# Mutations in a minibinder against a resolvase N-terminal domain

A phenylalanine in a loop marks one edge of a largely hydrophobic site on the N-terminal domain of a Bacillota resolvase. The rest of the site consists mainly of a helix bearing small and branched side chains and the strand beside it.

Target sequence: MSVNLVPAVIAVKAGKDKAGQNAIVHQVAQITTKCCYYNVEIVEGFVSFGGLKDIKKEAIKIFEKKAYRYLMIYSPTQFTQNEKEYREFVEELEQFYNIHVKQLRP

Starting binder, 79 residues: MSIADELYALMRKNKVPDGDKKYRQLVEALKNRDHSRALQVLDSIQSIVVNSKKISKRDKSDILRVVFKQIKAVVEASQ

Backbone model:
Amino acid sequence: MSVNLVPAVIAVKAGKDKAGQNAIVHQVAQITTKCCYYNVEIVEGFVSFGGLKDIKKEAIKIFEKKAYRYLMIYSPTQFTQNEKEYREFVEELEQFYNIHVKQLRP
Amino acid sequence: MSIADELYALMRKNKVPDGDKKYRQLVEALKNRDHSRALQVLDSIQSIVVNSKKISKRDKSDILRVVFKQIKAVVEASQ
């Protein structure tokens, strides 16, 4: 029997920054658990050492190889402290790529 | 070839400190289905790799992608 899962990509932040950051293991485990519960298929994952520019570049690169619907992150504060910058990032991905950014934590 | 063996090959190639020990710990945890311990070992491996001054950003990314795969597999098995 074929199951149509929503395809997703996970982006996790490298490092031990106290600004809302958790270990890569925790981030991956929490996101994977949520995806399993909600029938979301993780088709790719990557680790970022940078900010929103880095995850945007990698997310688009992956999308050009294989379309997906969700970009899953642990928390926006891992990548930016600027709410306007984050909203613009989310809107750009949604408007131009039909990618919906989902976050586990504020 | 298992995900753990793939990870070990990359750790050896990049001379990751304590790589042999971490690999043995990971395999034993996986064999015993000790998911918490497996994640603990994977956390230790990622910390060593992220903080290394001797591993290029590209090689770190390659290793961490395999660490990601193993974490995902452990979490899925625990559900």

The binder lays its third and fourth helices against the target helix carrying Ile24, Val25, Val28, Ala29 and Thr32. Helix 4 also reaches the target strand from Ile42 to Val47 and the loop residue Phe49. Every mutation is in the binder, and each variant is compared with the reference, the best design up to that point. All structures and effects described here are computed predictions of the interface, not measurements.

## R65M and F68Q

On binder helix 4, Arg65 forms a salt bridge with target Glu58, and Phe68 rests against target Ile10, Val28 and Gly45. With methionine and glutamine in their places, predicted affinity is lower. The complex cannot be modelled reliably. Losing a charge pair or putting an amide on a nonpolar surface could each be responsible.

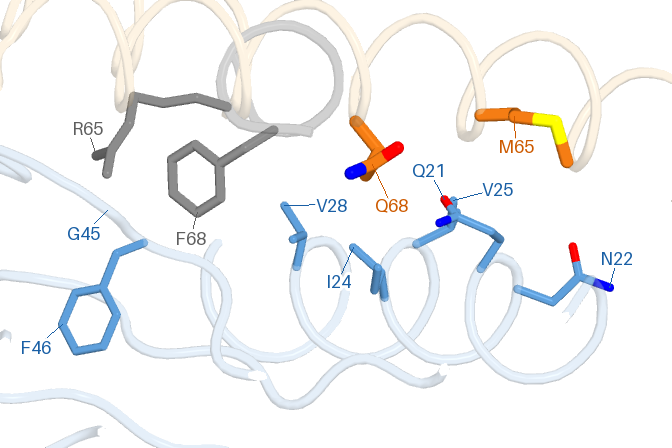
R65M and F68Q, with old side chains in gray, new ones in orange and target residues, including Ile24, Val28 and Phe46, in blue. These views use one predicted model apiece and draw its polar contacts as dashes; the text goes by what most predictions agree on, which may be fewer bonds.

## I71A and E76Q

Binder Ile71, which contacts target Val25 and Val28, shrinks to alanine, while Glu76, grazing target Thr32 and Cys36, loses its charge. The pair is predicted to be neutral and is not retained. Ala71 keeps only target Val28, but Gln76 settles against target Thr32, binder Phe68 reaches target Val12, and binder Lys72 hydrogen-bonds to the backbone of target Ile42. These gains may offset the lost packing.

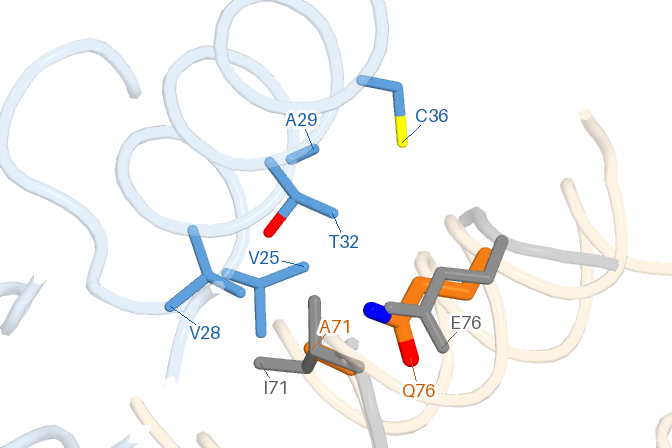
I71A and E76Q beside target Val25, Val28, Thr32 and Cys36.

## L64Q and F68Q

Glutamine replaces both binder Leu64, which covers target Ile24, Val47 and Phe49, and Phe68, which spans target Ile10, Val28 and Gly45. The change is predicted to be deleterious, and no dependable binding mode emerges. Burying amides where there are few hydrogen-bonding partners is probably costly.

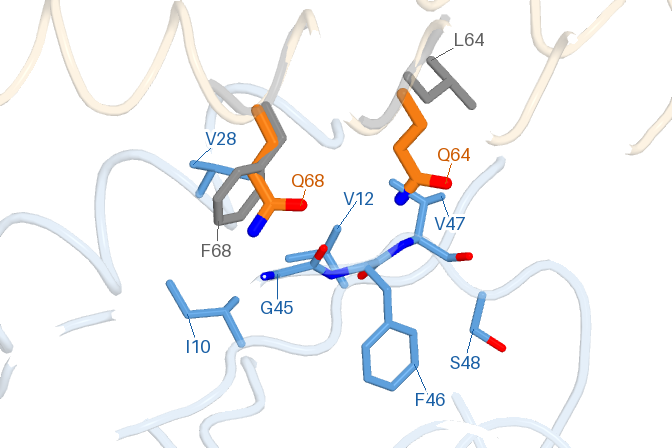
L64Q and F68Q, superimposed on the reference pose, near target Ile10, Val28 and Val47.

## D43E and L64G

Asp43 on binder helix 3, which lies against target Val25, is lengthened, and Leu64 gives up the side chain that meets target Ile24, Val47 and Phe49. Predicted affinity is lower, with the binder's placement uncertain. Glycine is the likelier cause, since it removes hydrophobic surface and tends to destabilize helices, but the effects are not separated.

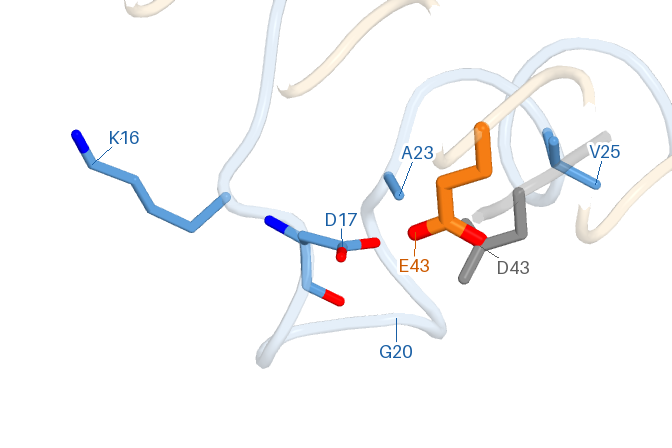
D43E near target Lys16, Ala23 and Val25.

## I71Y and Q79T

Tyrosine takes the place of binder Ile71 over target Val25 and Val28, and threonine replaces the terminal Gln79, which brushes target Thr33. This variant is predicted to be deleterious. Its contacts cannot be assigned with confidence, though a phenol ring may be too large for the space between the helices.

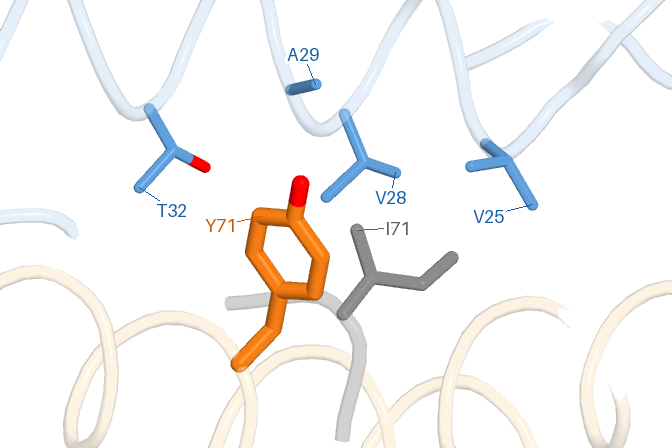
I71Y facing target Val25, Val28, Ala29 and Thr32.

## Q46W and K57S

Binder Gln46 on helix 3 contacts target Ile24, and Lys57 on helix 4 lies along target Phe49. Changing them to tryptophan and serine leaves predicted affinity about the same, and the reference stands. Trp46 spreads over target Val12, Ile24 and Val47, whereas Ser57 hardly reaches target Phe49 and binder Leu64 loses that ring. Packing gained in one place seems to be given up in another.

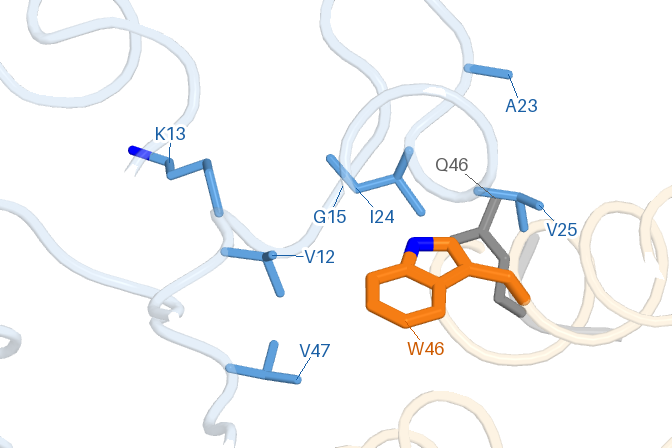
Q46W with target Val12, Ile24 and Val47.

## Q46F and K72W

Aromatic residues replace binder Gln46, next to target Ile24, and Lys72, next to target Ile42. Together they lower predicted affinity, and no reliable complex is obtained. Because a large ring at position 46 is tolerated in the preceding variant, suspicion falls more on the rigid tryptophan at 72.

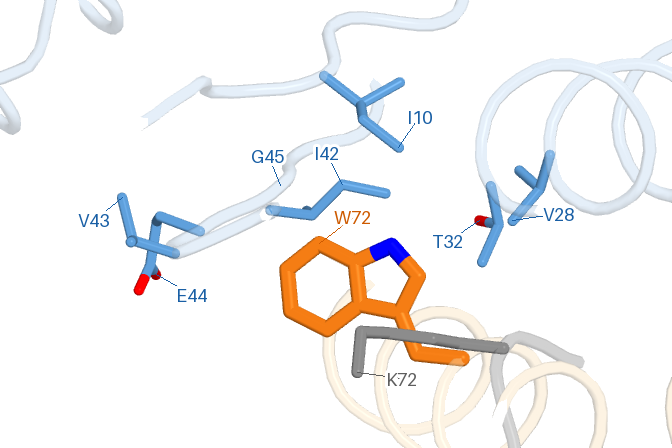
K72W near target Thr32, Ile42 and Glu44.

## Q46A and I71V

Both mutations trim the binder, at Gln46 beside target Ile24 and at Ile71 over target Val25 and Val28. Predicted affinity is higher, and this variant becomes the reference. Ala46 only skims target Val25, while Val71 keeps both target valines and adds Ala29. Smaller side chains may let the helices seat more closely, although neither mutation can be credited alone.

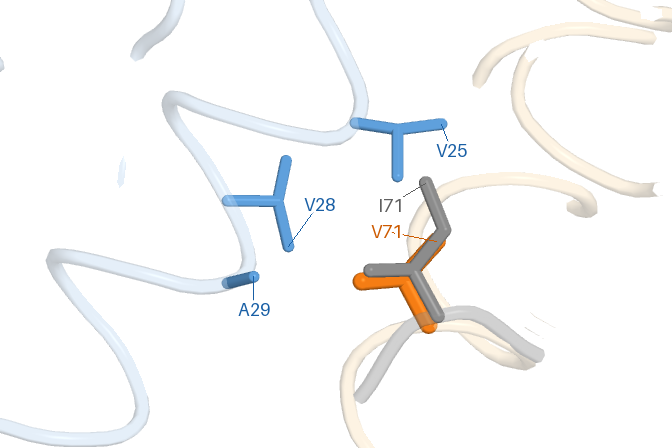
I71V against target Val25, Val28 and Ala29.

## A46F and V75I

Binder Ala46, at the fringe of target Val25, gains a ring, and Val75, which sits against target Ala29, Thr32 and Thr33, gains a carbon. The combination is predicted to be strongly deleterious. There is no trustworthy pose to explain this, but extra bulk at either position could hold the helices apart.

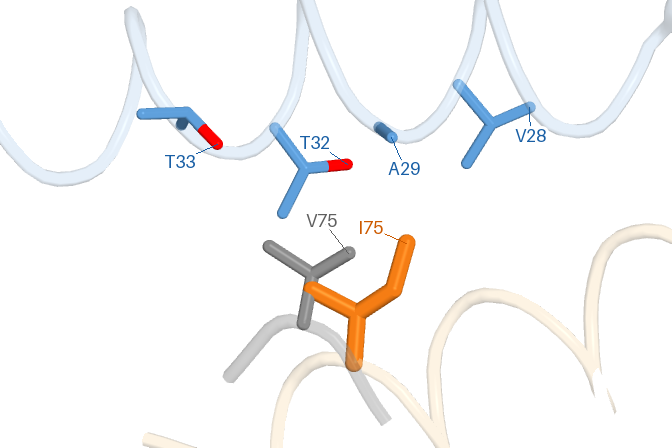
V75I beside target Ala29, Thr32 and Thr33.

## E28S and F68I

Glu28 on binder helix 2, which has no consistent target contact, becomes serine. Binder Phe68, now touching target Ile10, Val28, Ile42, Glu44 and Gly45, becomes isoleucine. Predicted affinity is much higher, and both mutations enter the reference. Binder Ser28 likewise makes no steady contact, while Ile68 lies against target Val28, Gly45 and Phe46. Position 68 is the more plausible source of the gain, perhaps because a compact side chain fits between the target's helix and strand better than a ring.

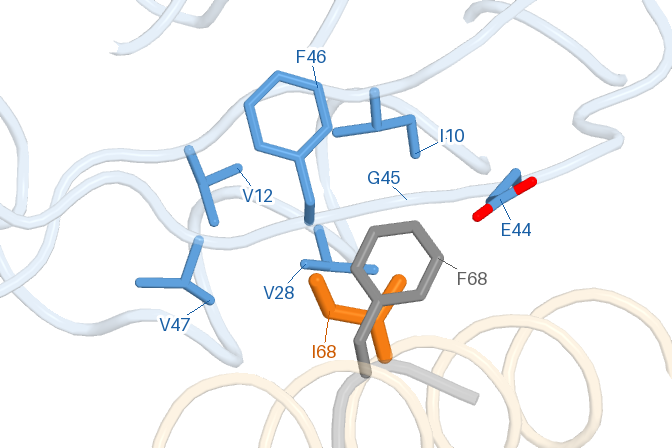
F68I among target Val28, Gly45, Phe46 and Val47.

## I68F and V71I

Binder Ile68, on target Val28, Gly45 and Phe46, and Val71, on target Val25, Val28 and Ala29, revert to their starting identities. The result is a much lower predicted affinity. Phe68 regains target Ile10 and Ile42 but loses Phe46, and Ile71 loses target Ala29. Since binder Ser28 and Ala46 remain, the result supports the importance of the smaller helix 4 pair.

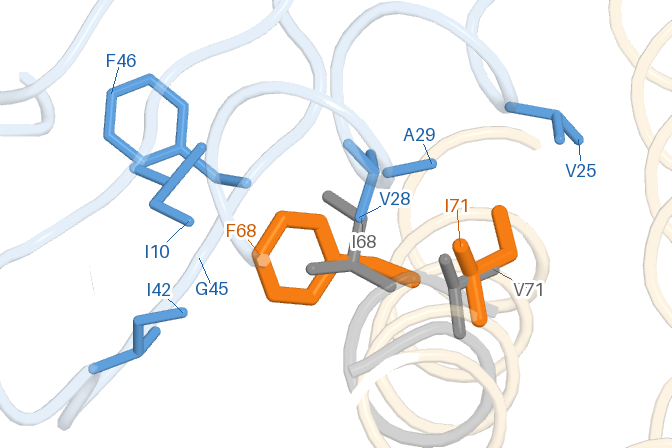
I68F and V71I with target Ile10, Val25, Val28 and Ile42.

## L39F and V71A

Leu39 on binder helix 3, in contact with target Val25, grows to phenylalanine, while Val71, spanning target Val25, Val28 and Ala29, shrinks to alanine. The exchange is predicted to be deleterious. Phe39 adds target Ala29 and binder Ile68 picks up target Val12 and Val47, but Ala71 holds only target Val28. The additions apparently fail to replace valine's central packing, or the new ring carries its own cost.

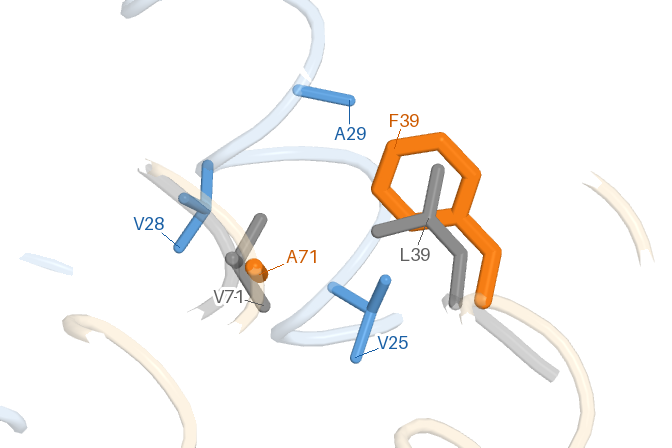
L39F and V71A around target Val25, Val28 and Ala29.

## L42M and V50I

These conservative helix 3 mutations affect binder Leu42, in marginal contact with target Val25, and Val50, which just reaches target Gly15 and Ile24. They are predicted to be neutral and are not carried forward. Met42 remains marginal, and Ile50 meets target Ile24 more fully, suggesting that a little more packing at this edge is worth little.

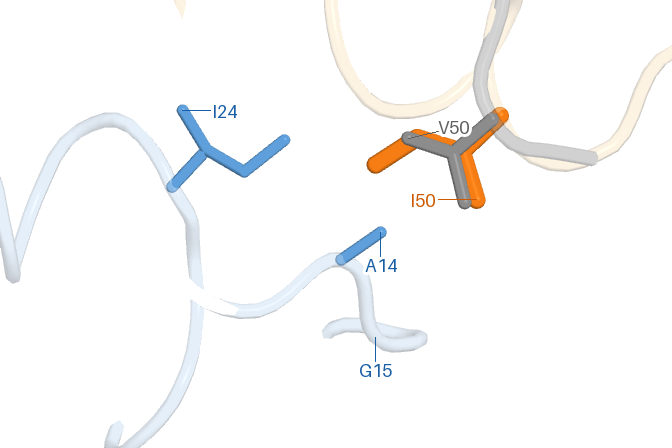
V50I near target Ala14, Gly15 and Ile24.

## V71I and K72P

Isoleucine replaces binder Val71 over target Val25, Val28 and Ala29, and proline replaces Lys72 beside target Ile42. This variant has lower predicted affinity. Ile71 keeps the same partners, Pro72 touches target Thr32 instead of Ile42, and binder Ile68 gains target Val47. Proline lacks a backbone amide hydrogen and may distort helix 4, and the added bulk at 71 may also contribute.

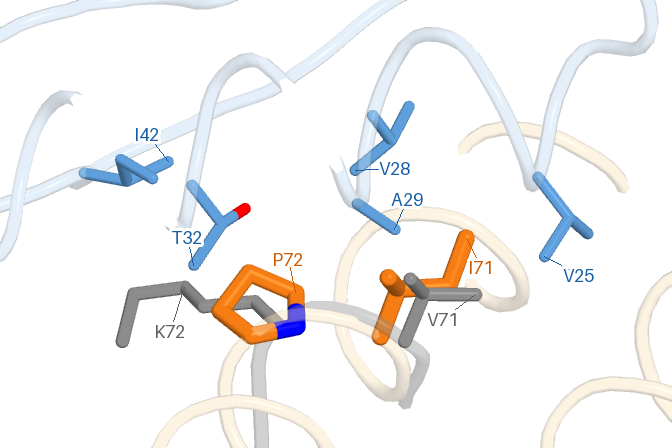
V71I and K72P with target Val28, Thr32 and Ile42.

## I68S and K72R

Binder Ile68, against target Val28, Gly45 and Phe46, becomes serine, and Lys72, against target Ile42, becomes arginine. Predicted affinity is essentially unchanged, so the reference is kept. Ser68 only grazes target Val28, and Arg72 preserves the Ile42 contact. Binder Val75 gains target Thr33, while binder Arg65 loses target Phe46. Unless arginine masks a loss, avoiding bulk at 68 may matter more than isoleucine's particular contacts.

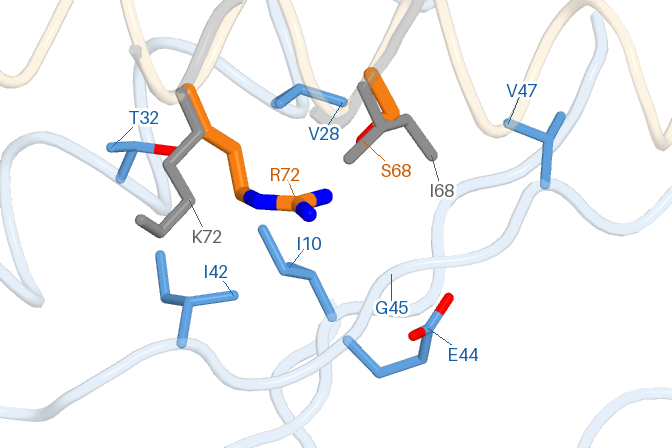
I68S and K72R near target Val28, Ile42 and Gly45.

## D43I and L64Q

Binder Asp43, beside target Val25, turns hydrophobic, while Leu64, on target Ile24 and Val47, turns polar. The pair is predicted to be strongly deleterious, and the binder finds no well-defined position. Every variant that removes Leu64 fares worse, which suggests a need for nonpolar packing there, although each carries another mutation.

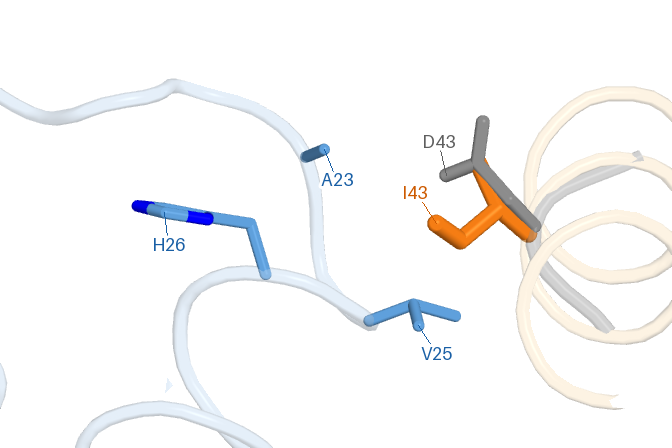
D43I, superimposed on the reference pose, beside target Ala23, Val25 and His26.

## L42V and D43V

Valines replace binder Leu42, which lightly touches target Val25, and Asp43, which rests against it. Predicted affinity is far lower. Val43 contacts target Asn22 and Val25, but Val42 makes no steady contact and binder Leu39 loses target Val25. Adjacent β-branched residues, which are relatively poor helix formers, may disturb helix 3.

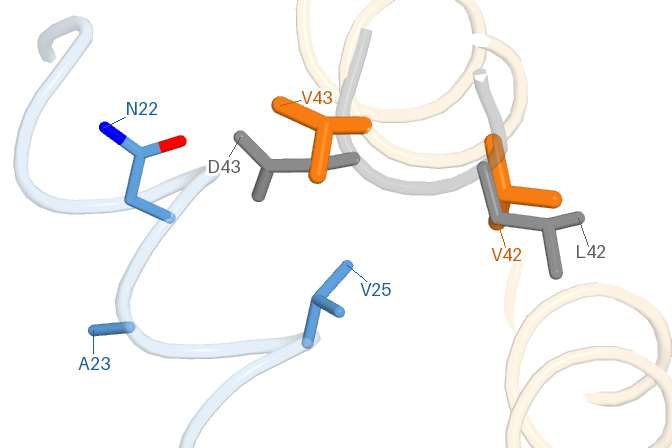
L42V and D43V near target Asn22, Ala23 and Val25.

## The final design: E28S, Q46A, F68I and I71V

The best design overall carries these four mutations. Its predicted affinity is much higher than that of the starting binder, and its interface is modelled with confidence.

Final sequence: MSIADELYALMRKNKVPDGDKKYRQLVSALKNRDHSRALQVLDSIASIVVNSKKISKRDKSDILRVVIKQVKAVVEASQ

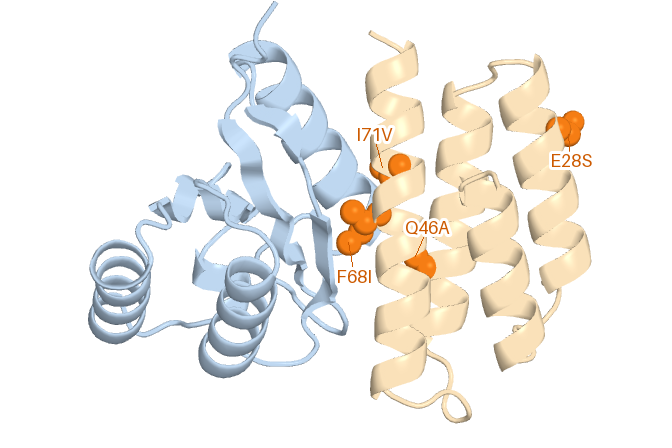
The final complex, with the target in pale blue, the binder in pale orange and the side chains changed by E28S, Q46A, F68I and I71V as orange spheres.

## What the target favors

The predictions favor a compact, mostly aliphatic face on binder helix 4. Leu64 covers target Ile24 and Val47, Ile68 bridges target Val28 and the strand, and Val71 and Val75 follow the target helix from Val25 to Thr32. Valine appears the best size among those tried at 71, and position 68 seems to prefer isoleucine, or even serine alongside Arg72, to phenylalanine.

Long, charged side chains border this core in the model. Binder Arg65 forms salt bridges with target Glu44 and Glu58, hydrogen-bonds to the backbone of target Gly45 and leans on target Phe46. Binder Lys57 and Lys60 lie against target Phe49, and binder Lys72 against target Ile42. On helix 3, Leu39 and Asp43 contact target Val25, and alanine suffices at 46.

Because mutations come in pairs, individual liabilities are inferred. The predictions argue against glutamine or glycine at 64, aromatic rings at 68, 71 or 72, proline at 72, added bulk at 46 and 75 together, and β-branched residues at 42 and 43. On this site they favor a close fit of modest side chains on intact helices over a wider spread of contacts.